Designing a minibinder against a DUF2442 domain-containing protein

Our target is a DUF2442 domain-containing protein from Gammaproteobacteria, possibly one domain of a longer chain. The binder is a 67-residue minibinder. The structures and binding effects I describe are model predictions, not laboratory findings.

Target sequence: MTARLIAAWPLERYQIWLAYADGTEGAVDLEDQLAPWSLEPLRDLREFRRLKLDRGQNLLVWPNGIELDPTVLHREIKLRRRRKRVGFR

Starting binder: QYYFELDGLDRDDPEDAALFPELYRAARAQLEASGEVDPEEASPDTPEKIDARMNELYREYRRRRAQ

In its modelled pose, the starting binder met the target with an N-terminal loop, its first helix, a second loop and the start of its second helix. In the first loop, binder Q1 hydrogen-bonded to target D54, Y3 packed on K52, and D12 formed a salt bridge with R49. Binder R11 lay across W9 and P10 and hydrogen-bonded to the target backbone. On helix 1, F20, P21 and Y24 covered W17, while R25 paired with E25. Further along, A42 touched A21, P47 touched I6, and D51 paired with R55. This was our first template.

The first design carried Q1R+Y2L+R11Q+F20L. In the template, Q1 held D54, Y2 packed on R55 and shared a backbone hydrogen bond with it, R11 covered W9 and P10, and F20 packed on W9 and W17. For this binder, the four mutations together were predicted to hinder binding, so the template stayed. R1 had no steady contact and L2 only grazed the target, while Q11 and L20 kept much of their packing. Leucine offers less surface than tyrosine at position 2, which may be part of the loss.

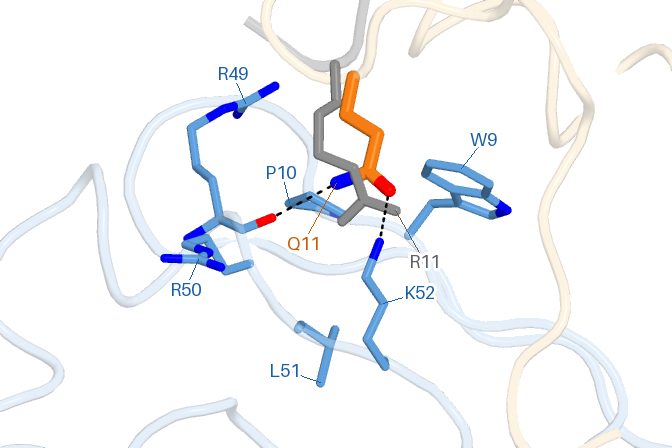
Close-up of R11Q near target residues W9, P10, R49 and K52, with the old side chain in gray, the new one in orange and the target in blue. Throughout, dashed lines are the polar contacts of just the one model drawn; only those that persist from model to model count as bonds in the text.

Next came R11K+R25M. R11 reached W9, P10 and the backbone of R49 and L51, and R25 held target E25 through a salt bridge. When the pair was introduced, the modelled complex was no different in strength, and the template was kept. K11 preserved most of the old contacts, probably because lysine is also long and positively charged. M25 lost the charge pair and made only slight contact, while binder Y2 and Y24 gained some packing elsewhere.

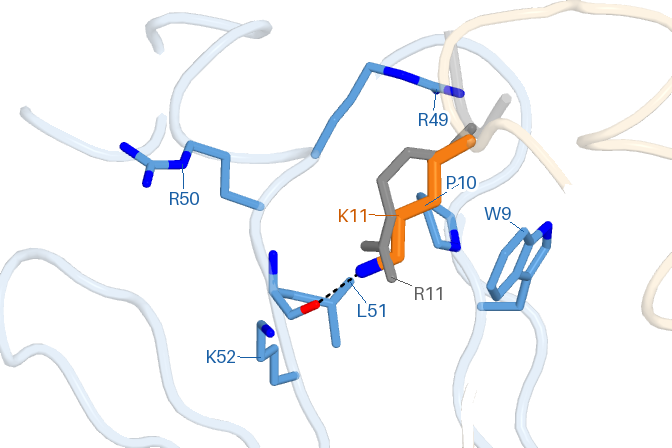
Close-up of R11K near target residues W9, P10, R49, L51 and K52.

The next design combined Q1Y+L9H+R11H+D12Q. L9 had packed on target W9, and D12 had paired with R49; Q1 and R11 made the contacts already described. One would expect this variant to bind the target more weakly than the template, which therefore stayed. The modelled pose shifted. Y1 still packed on D54 and Q12 hydrogen-bonded to R49, but H9 lost its steady contact and H11 kept little. D12Q also removed a negative charge facing a positive one, a likely cost.

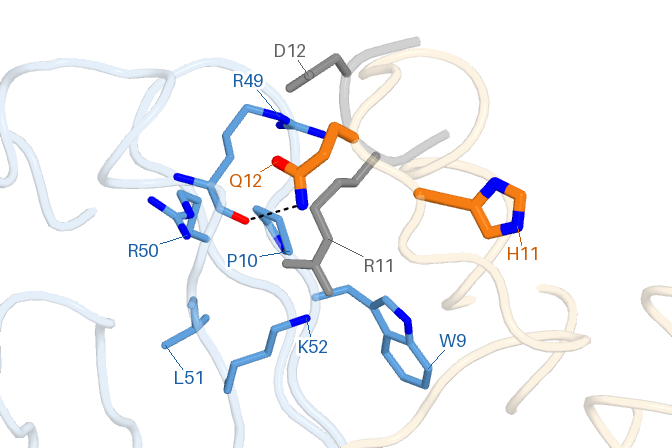
Close-up of R11H and D12Q near target residues W9, P10, R49 and K52.

Then Q1N+Y3F+L9F+D12L. These positions had touched D54, K52, W9 and R49 of the target, in that order. For this binder, the combination was predicted to hinder binding, and we went back to the template. The model did not place this variant confidently, so there are no new contacts to read. D12L again gave up the charge opposite R49, which may have contributed.

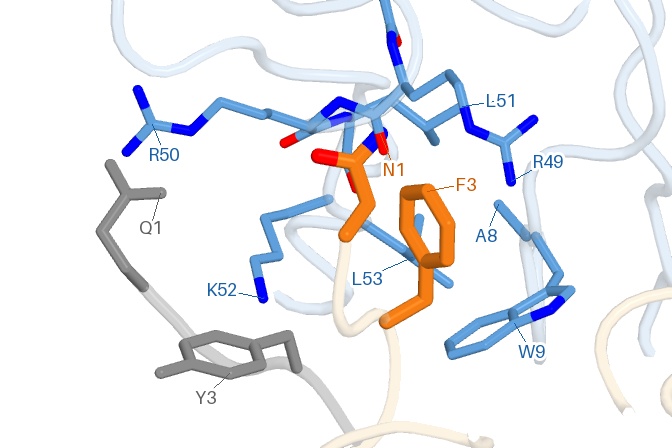
Close-up of Q1N and Y3F, with the variant laid onto the earlier design's pose, near target residues R49, K52 and L53.

The design after that held F4Q+R11L. F4 had only brushed target R55, while R11 made its broad set of contacts around W9, P10 and R49. With both mutations in place, the complex was computed to be weaker, and the template did not change. Q4 now packed on W9, and L11 still lay on W9 and P10. The hydrogen bonds at position 11 were gone, though, as were Y2's backbone bond to R55 and E5's salt bridge with K52. Leucine's side chain cannot form hydrogen bonds, a plausible part of the loss.

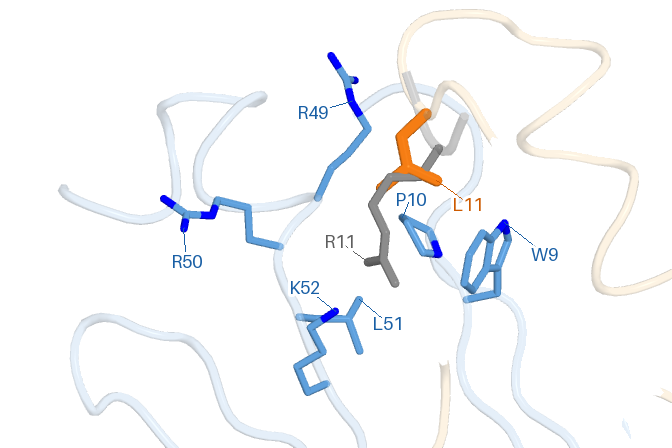
Close-up of R11L near target residues W9, P10, R49, L51 and K52.

Q1H+D16W followed. Q1 was bonded to D54, and D16 sat at the start of helix 1, just grazing target W9. One would expect this variant to bind more weakly than the template, so neither mutation was carried forward. H1 made only slight contact with D54. W16, on the other hand, packed on W9, and A17 gained packing on L11 while losing its backbone hydrogen bond to W9. With gains and losses this mixed, the contacts do not settle the reason.

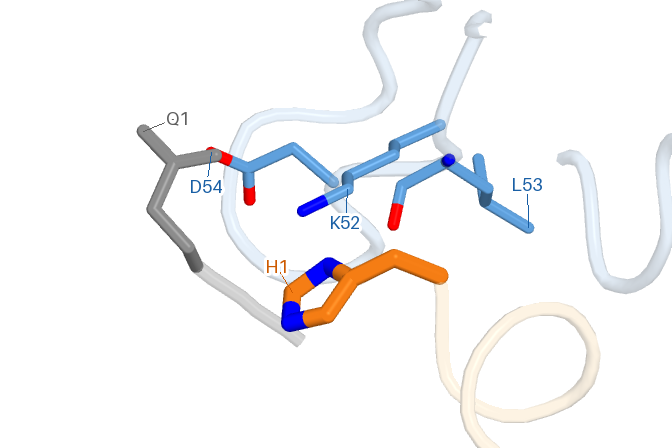
Close-up of Q1H, with the old binder laid onto the new pose, near target residues K52, L53 and D54.

We then moved to helix 2 with P47R+I50V. P47 had packed on target I6, and I50 had lightly touched the same residue. For this binder, the pair was predicted to hinder binding, and the template stood. No trustworthy placement came out of the model. P47R put a charged side chain where a nonpolar one had faced nonpolar I6, which probably suited that spot poorly.

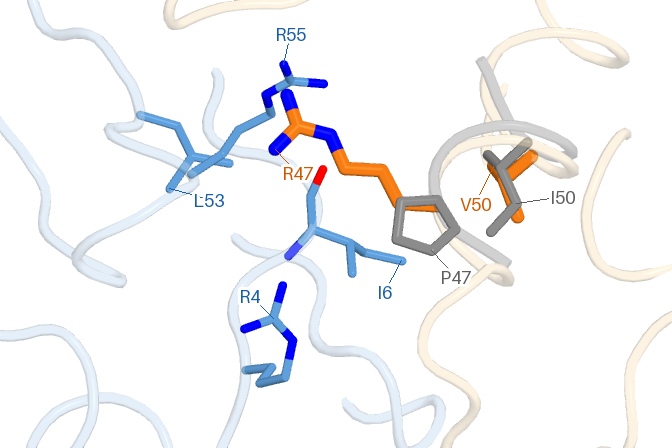
Close-up of P47R and I50V near target residues R4, I6, L53 and R55.

A more scattered design came next: Y3R+R25I+A42L+D51Y. In the template, Y3 packed on K52, R25 paired with E25, A42 packed on A21, and D51 paired with R55. When these four were introduced, the complex was predicted to be much weaker, and all four were dropped. The model gave no dependable contacts for them. Replacing D51 removed the negative charge opposite target R55, one likely contributor among several.

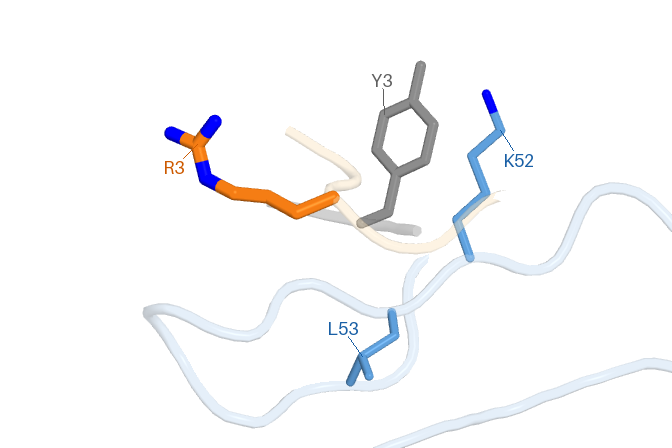
Close-up of Y3R near target residues K52 and L53.

R11P+P21E paired the loop with helix 1. R11 held the W9, P10 and R49 region, and P21 packed on the ring of target W17. One would expect this variant to bind far more weakly than the template, which was retained. Again the pose was too uncertain to read. P21E placed a charged group against a largely nonpolar tryptophan, a probable handicap, but the pair was never split.

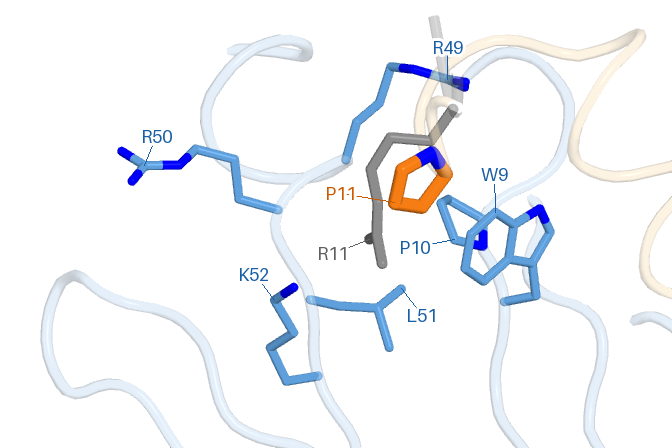
Close-up of R11P, with the variant laid onto the earlier design's pose, near target residues W9, P10, R49 and K52.

The same two positions came up again as R11Q+P21I, starting from the same arginine and proline contacts. For this binder, the pair was predicted to help binding, so both mutations entered the template. Q11 kept its packing on W9 and P10 and its backbone hydrogen bond to R49. I21 still packed on W17, R28 now reached G23, and P47 touched R4. A17's backbone hydrogen bond to W9 disappeared, evidently without spoiling the prediction. Isoleucine is nonpolar and suits the tryptophan surface, though we cannot say which mutation mattered more.

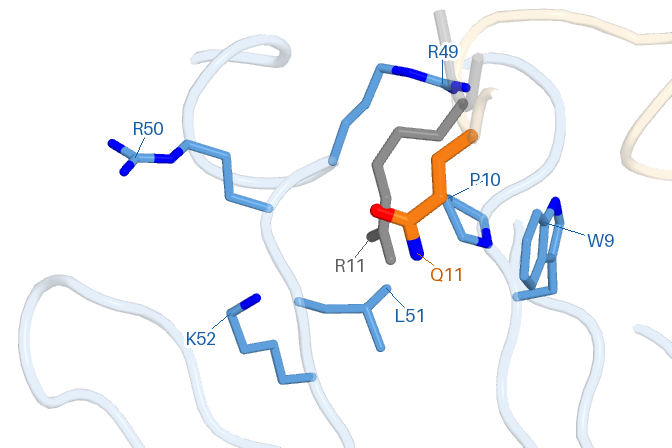
Close-up of R11Q near target residues W9, P10, R49, L51 and K52.

On this new template we saw Q1K+A17M. Q1 now made only glancing contact around D54, and A17 lightly touched W9, P10 and L11. With the two introduced, the complex was predicted to be weaker, and the template was unchanged. Yet K1 formed a salt bridge with D54, M17 packed on W9 and L11, and Y3 reached V61. On contacts alone this should have looked attractive, so they do not explain the result.

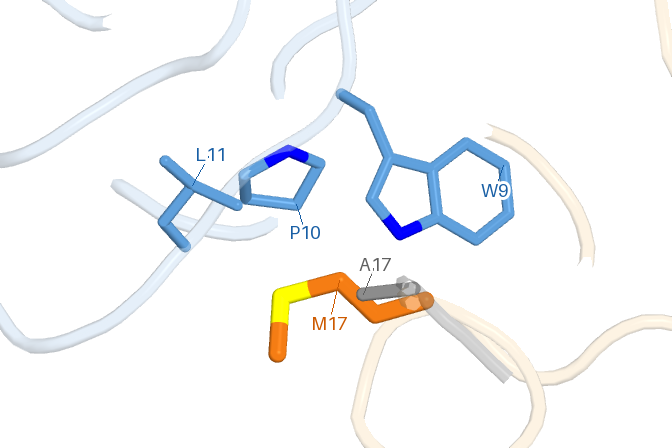
Close-up of A17M near target residues W9, P10 and L11.

Y3D+I21L was the next design. Y3 packed on target K52 and L53, and I21 on W17. One would expect this variant to bind much more weakly than the template, so Y3 and I21 stayed. The model offered no confident placement. Y3D swapped a large aromatic side chain for a small charged one, which likely cost packing surface. I21L was the gentler change, but it was not tested by itself.

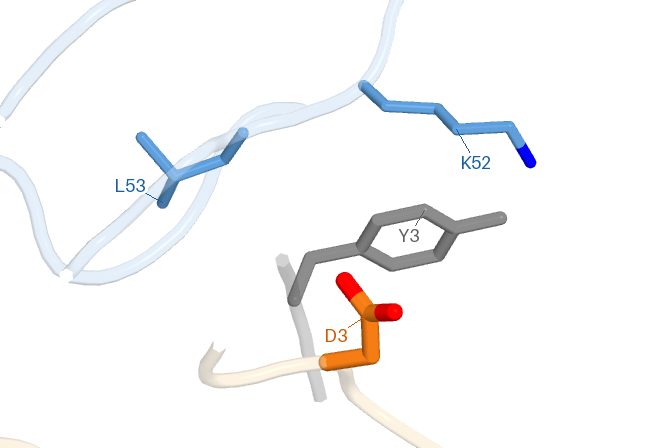
Close-up of Y3D, with the variant laid onto the earlier design's pose, near target residues K52 and L53.

Four mutations followed: F4L+A17R+F20A+P39S. F4 and A17 had made light contacts, F20 packed on A7, W9 and W17, and P39 brushed D22. For this binder, the set was predicted to hinder binding, and none of it was kept. L4 gained packing on W9, but A20 held on to W9 alone, and L9 and Q11 lost packing. Alanine is much smaller than phenylalanine, so F20A probably gave up useful nonpolar surface.

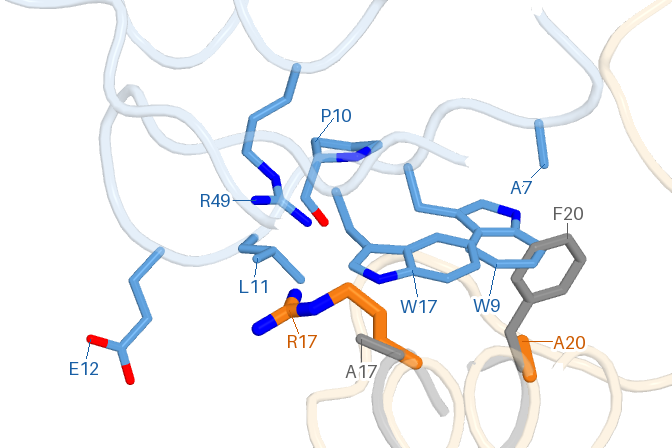
Close-up of A17R and F20A near target residues A7, W9, L11, W17 and R49.

Two of those mutations then appeared without the others, as F4L+A17R, with the same light contacts at the outset. When this pair was introduced, the complex was predicted to be far weaker, and the template held. So the pair was enough for a loss without F20A or P39S. R17 packed on W9 and L11 and formed a salt bridge with target E12, but it also sat near the like-charged R49. Arginine is far bulkier than alanine, and that may be hard to fit here.

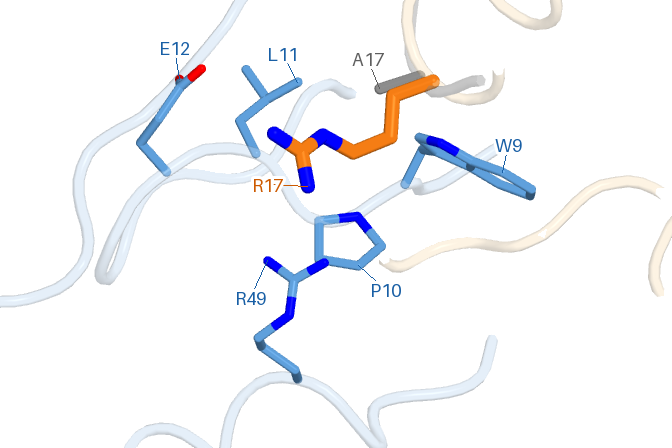
Close-up of A17R near target residues W9, P10, L11, E12 and R49.

Now E5T+D7E+L9M+A42P. By this point E5 and D7 had no steady contact with the target, L9 packed on W9, and A42 packed on A21. One would expect this variant to bind the target more tightly than the template, so all four mutations were carried forward. T5 and E7 still touched nothing steadily, M9 kept W9, and A17 now packed there too. P42 covered D22 as well as A21, and that extra nonpolar surface may have helped, although the four were not separated.

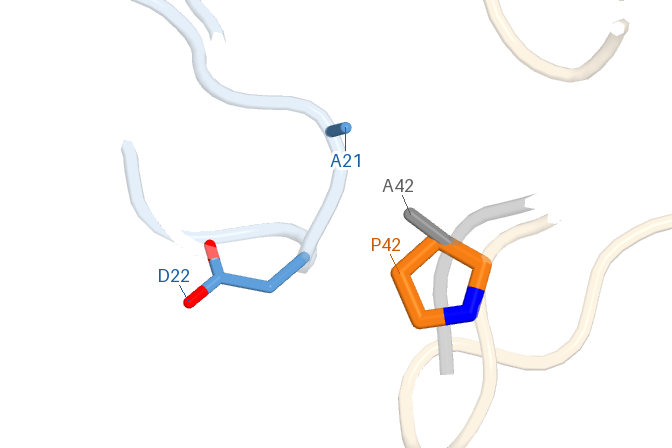
Close-up of A42P near target residues A21 and D22.

The neighbouring loop positions changed next, as P39K+E41P. P39 had barely met target D22, and E41 had no steady contact. For this binder, the pair was predicted to help binding, and both joined the template. K39 packed on D22, R25 packed on E25, and R28 hydrogen-bonded to the backbone of Y20. P41 still touched nothing steadily. A positive lysine beside a negative aspartate is a sensible match, so P39K may account for some of the gain.

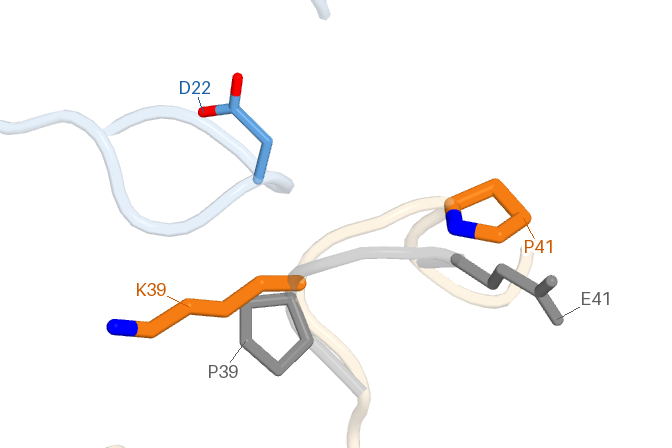
Close-up of P39K and E41P near target residue D22.

The last design was Q11L+P42K. Q11 packed on P10 and made backbone and side-chain hydrogen bonds to R49, while P42 covered A21 and D22. With both introduced, the complex was predicted to be far weaker, so the template survived. L11 packed on W9 and P10 and kept the backbone hydrogen bond, but the side-chain one was gone, as leucine's nonpolar side chain would suggest. K42 lost its steady contact, and K39 and R28 lost theirs with D22 and Y20.

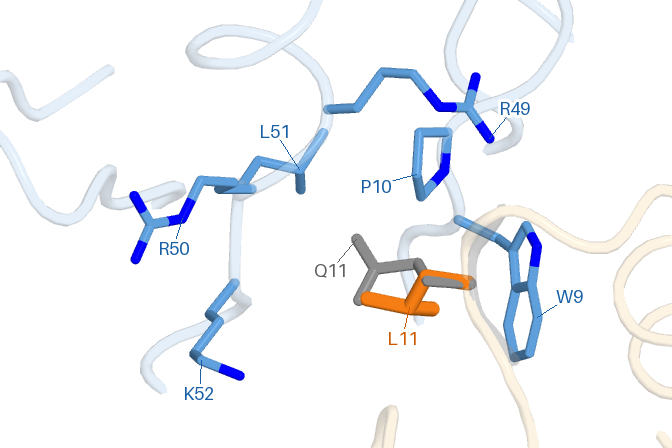
Close-up of Q11L near target residues W9, P10, R49, L51 and K52.

The best design overall was therefore the template carrying R11Q, P21I, E5T, D7E, L9M, A42P, P39K and E41P. It was predicted to bind far better than the starting binder, with a confidently modelled interface.

Best binder: QYYFTLEGMDQDDPEDAALFIELYRAARAQLEASGEVDKEPPSPDTPEKIDARMNELYREYRRRRAQ

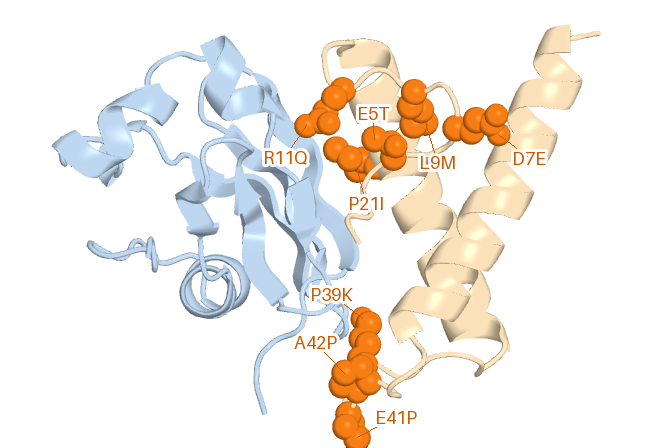
The whole final complex, with the target in pale blue, the binder in pale orange, and the side chains that differ from the start as orange spheres.

So what do the predictions favor for this target? At the N-terminal loop, they favor keeping tyrosines at binder positions 2 and 3, around K52, L53, D54 and R55. Every replacement there came in a poorer design, though always with other mutations. Position 9 wants a nonpolar side chain against W9; methionine and leucine both served. Position 11 seems to want a long polar side chain: glutamine, arginine and lysine all appeared in designs that held up, while leucine, histidine and proline did not. D12 is worth keeping opposite R49.

On helix 1, position 17 favors small alanine, since both methionine and arginine came with losses despite making more contacts. F20 and a nonpolar residue at 21, isoleucine in the best design, cover the tryptophans, and Y24 adds to that surface. R25 pairs with E25, although methionine there was tolerated once. R28 reaches the target backbone.

Farther along, lysine at 39 and proline at 42 suit the A21 and D22 edge, P47 meets I6, and D51 faces R55. The predictions advise against charge at position 21, bulk at 17, and the loss of the acids facing R49 and R55. Most of these mutations were tested in company, so treat each as a well-grounded lead, to be tried alone before it is trusted.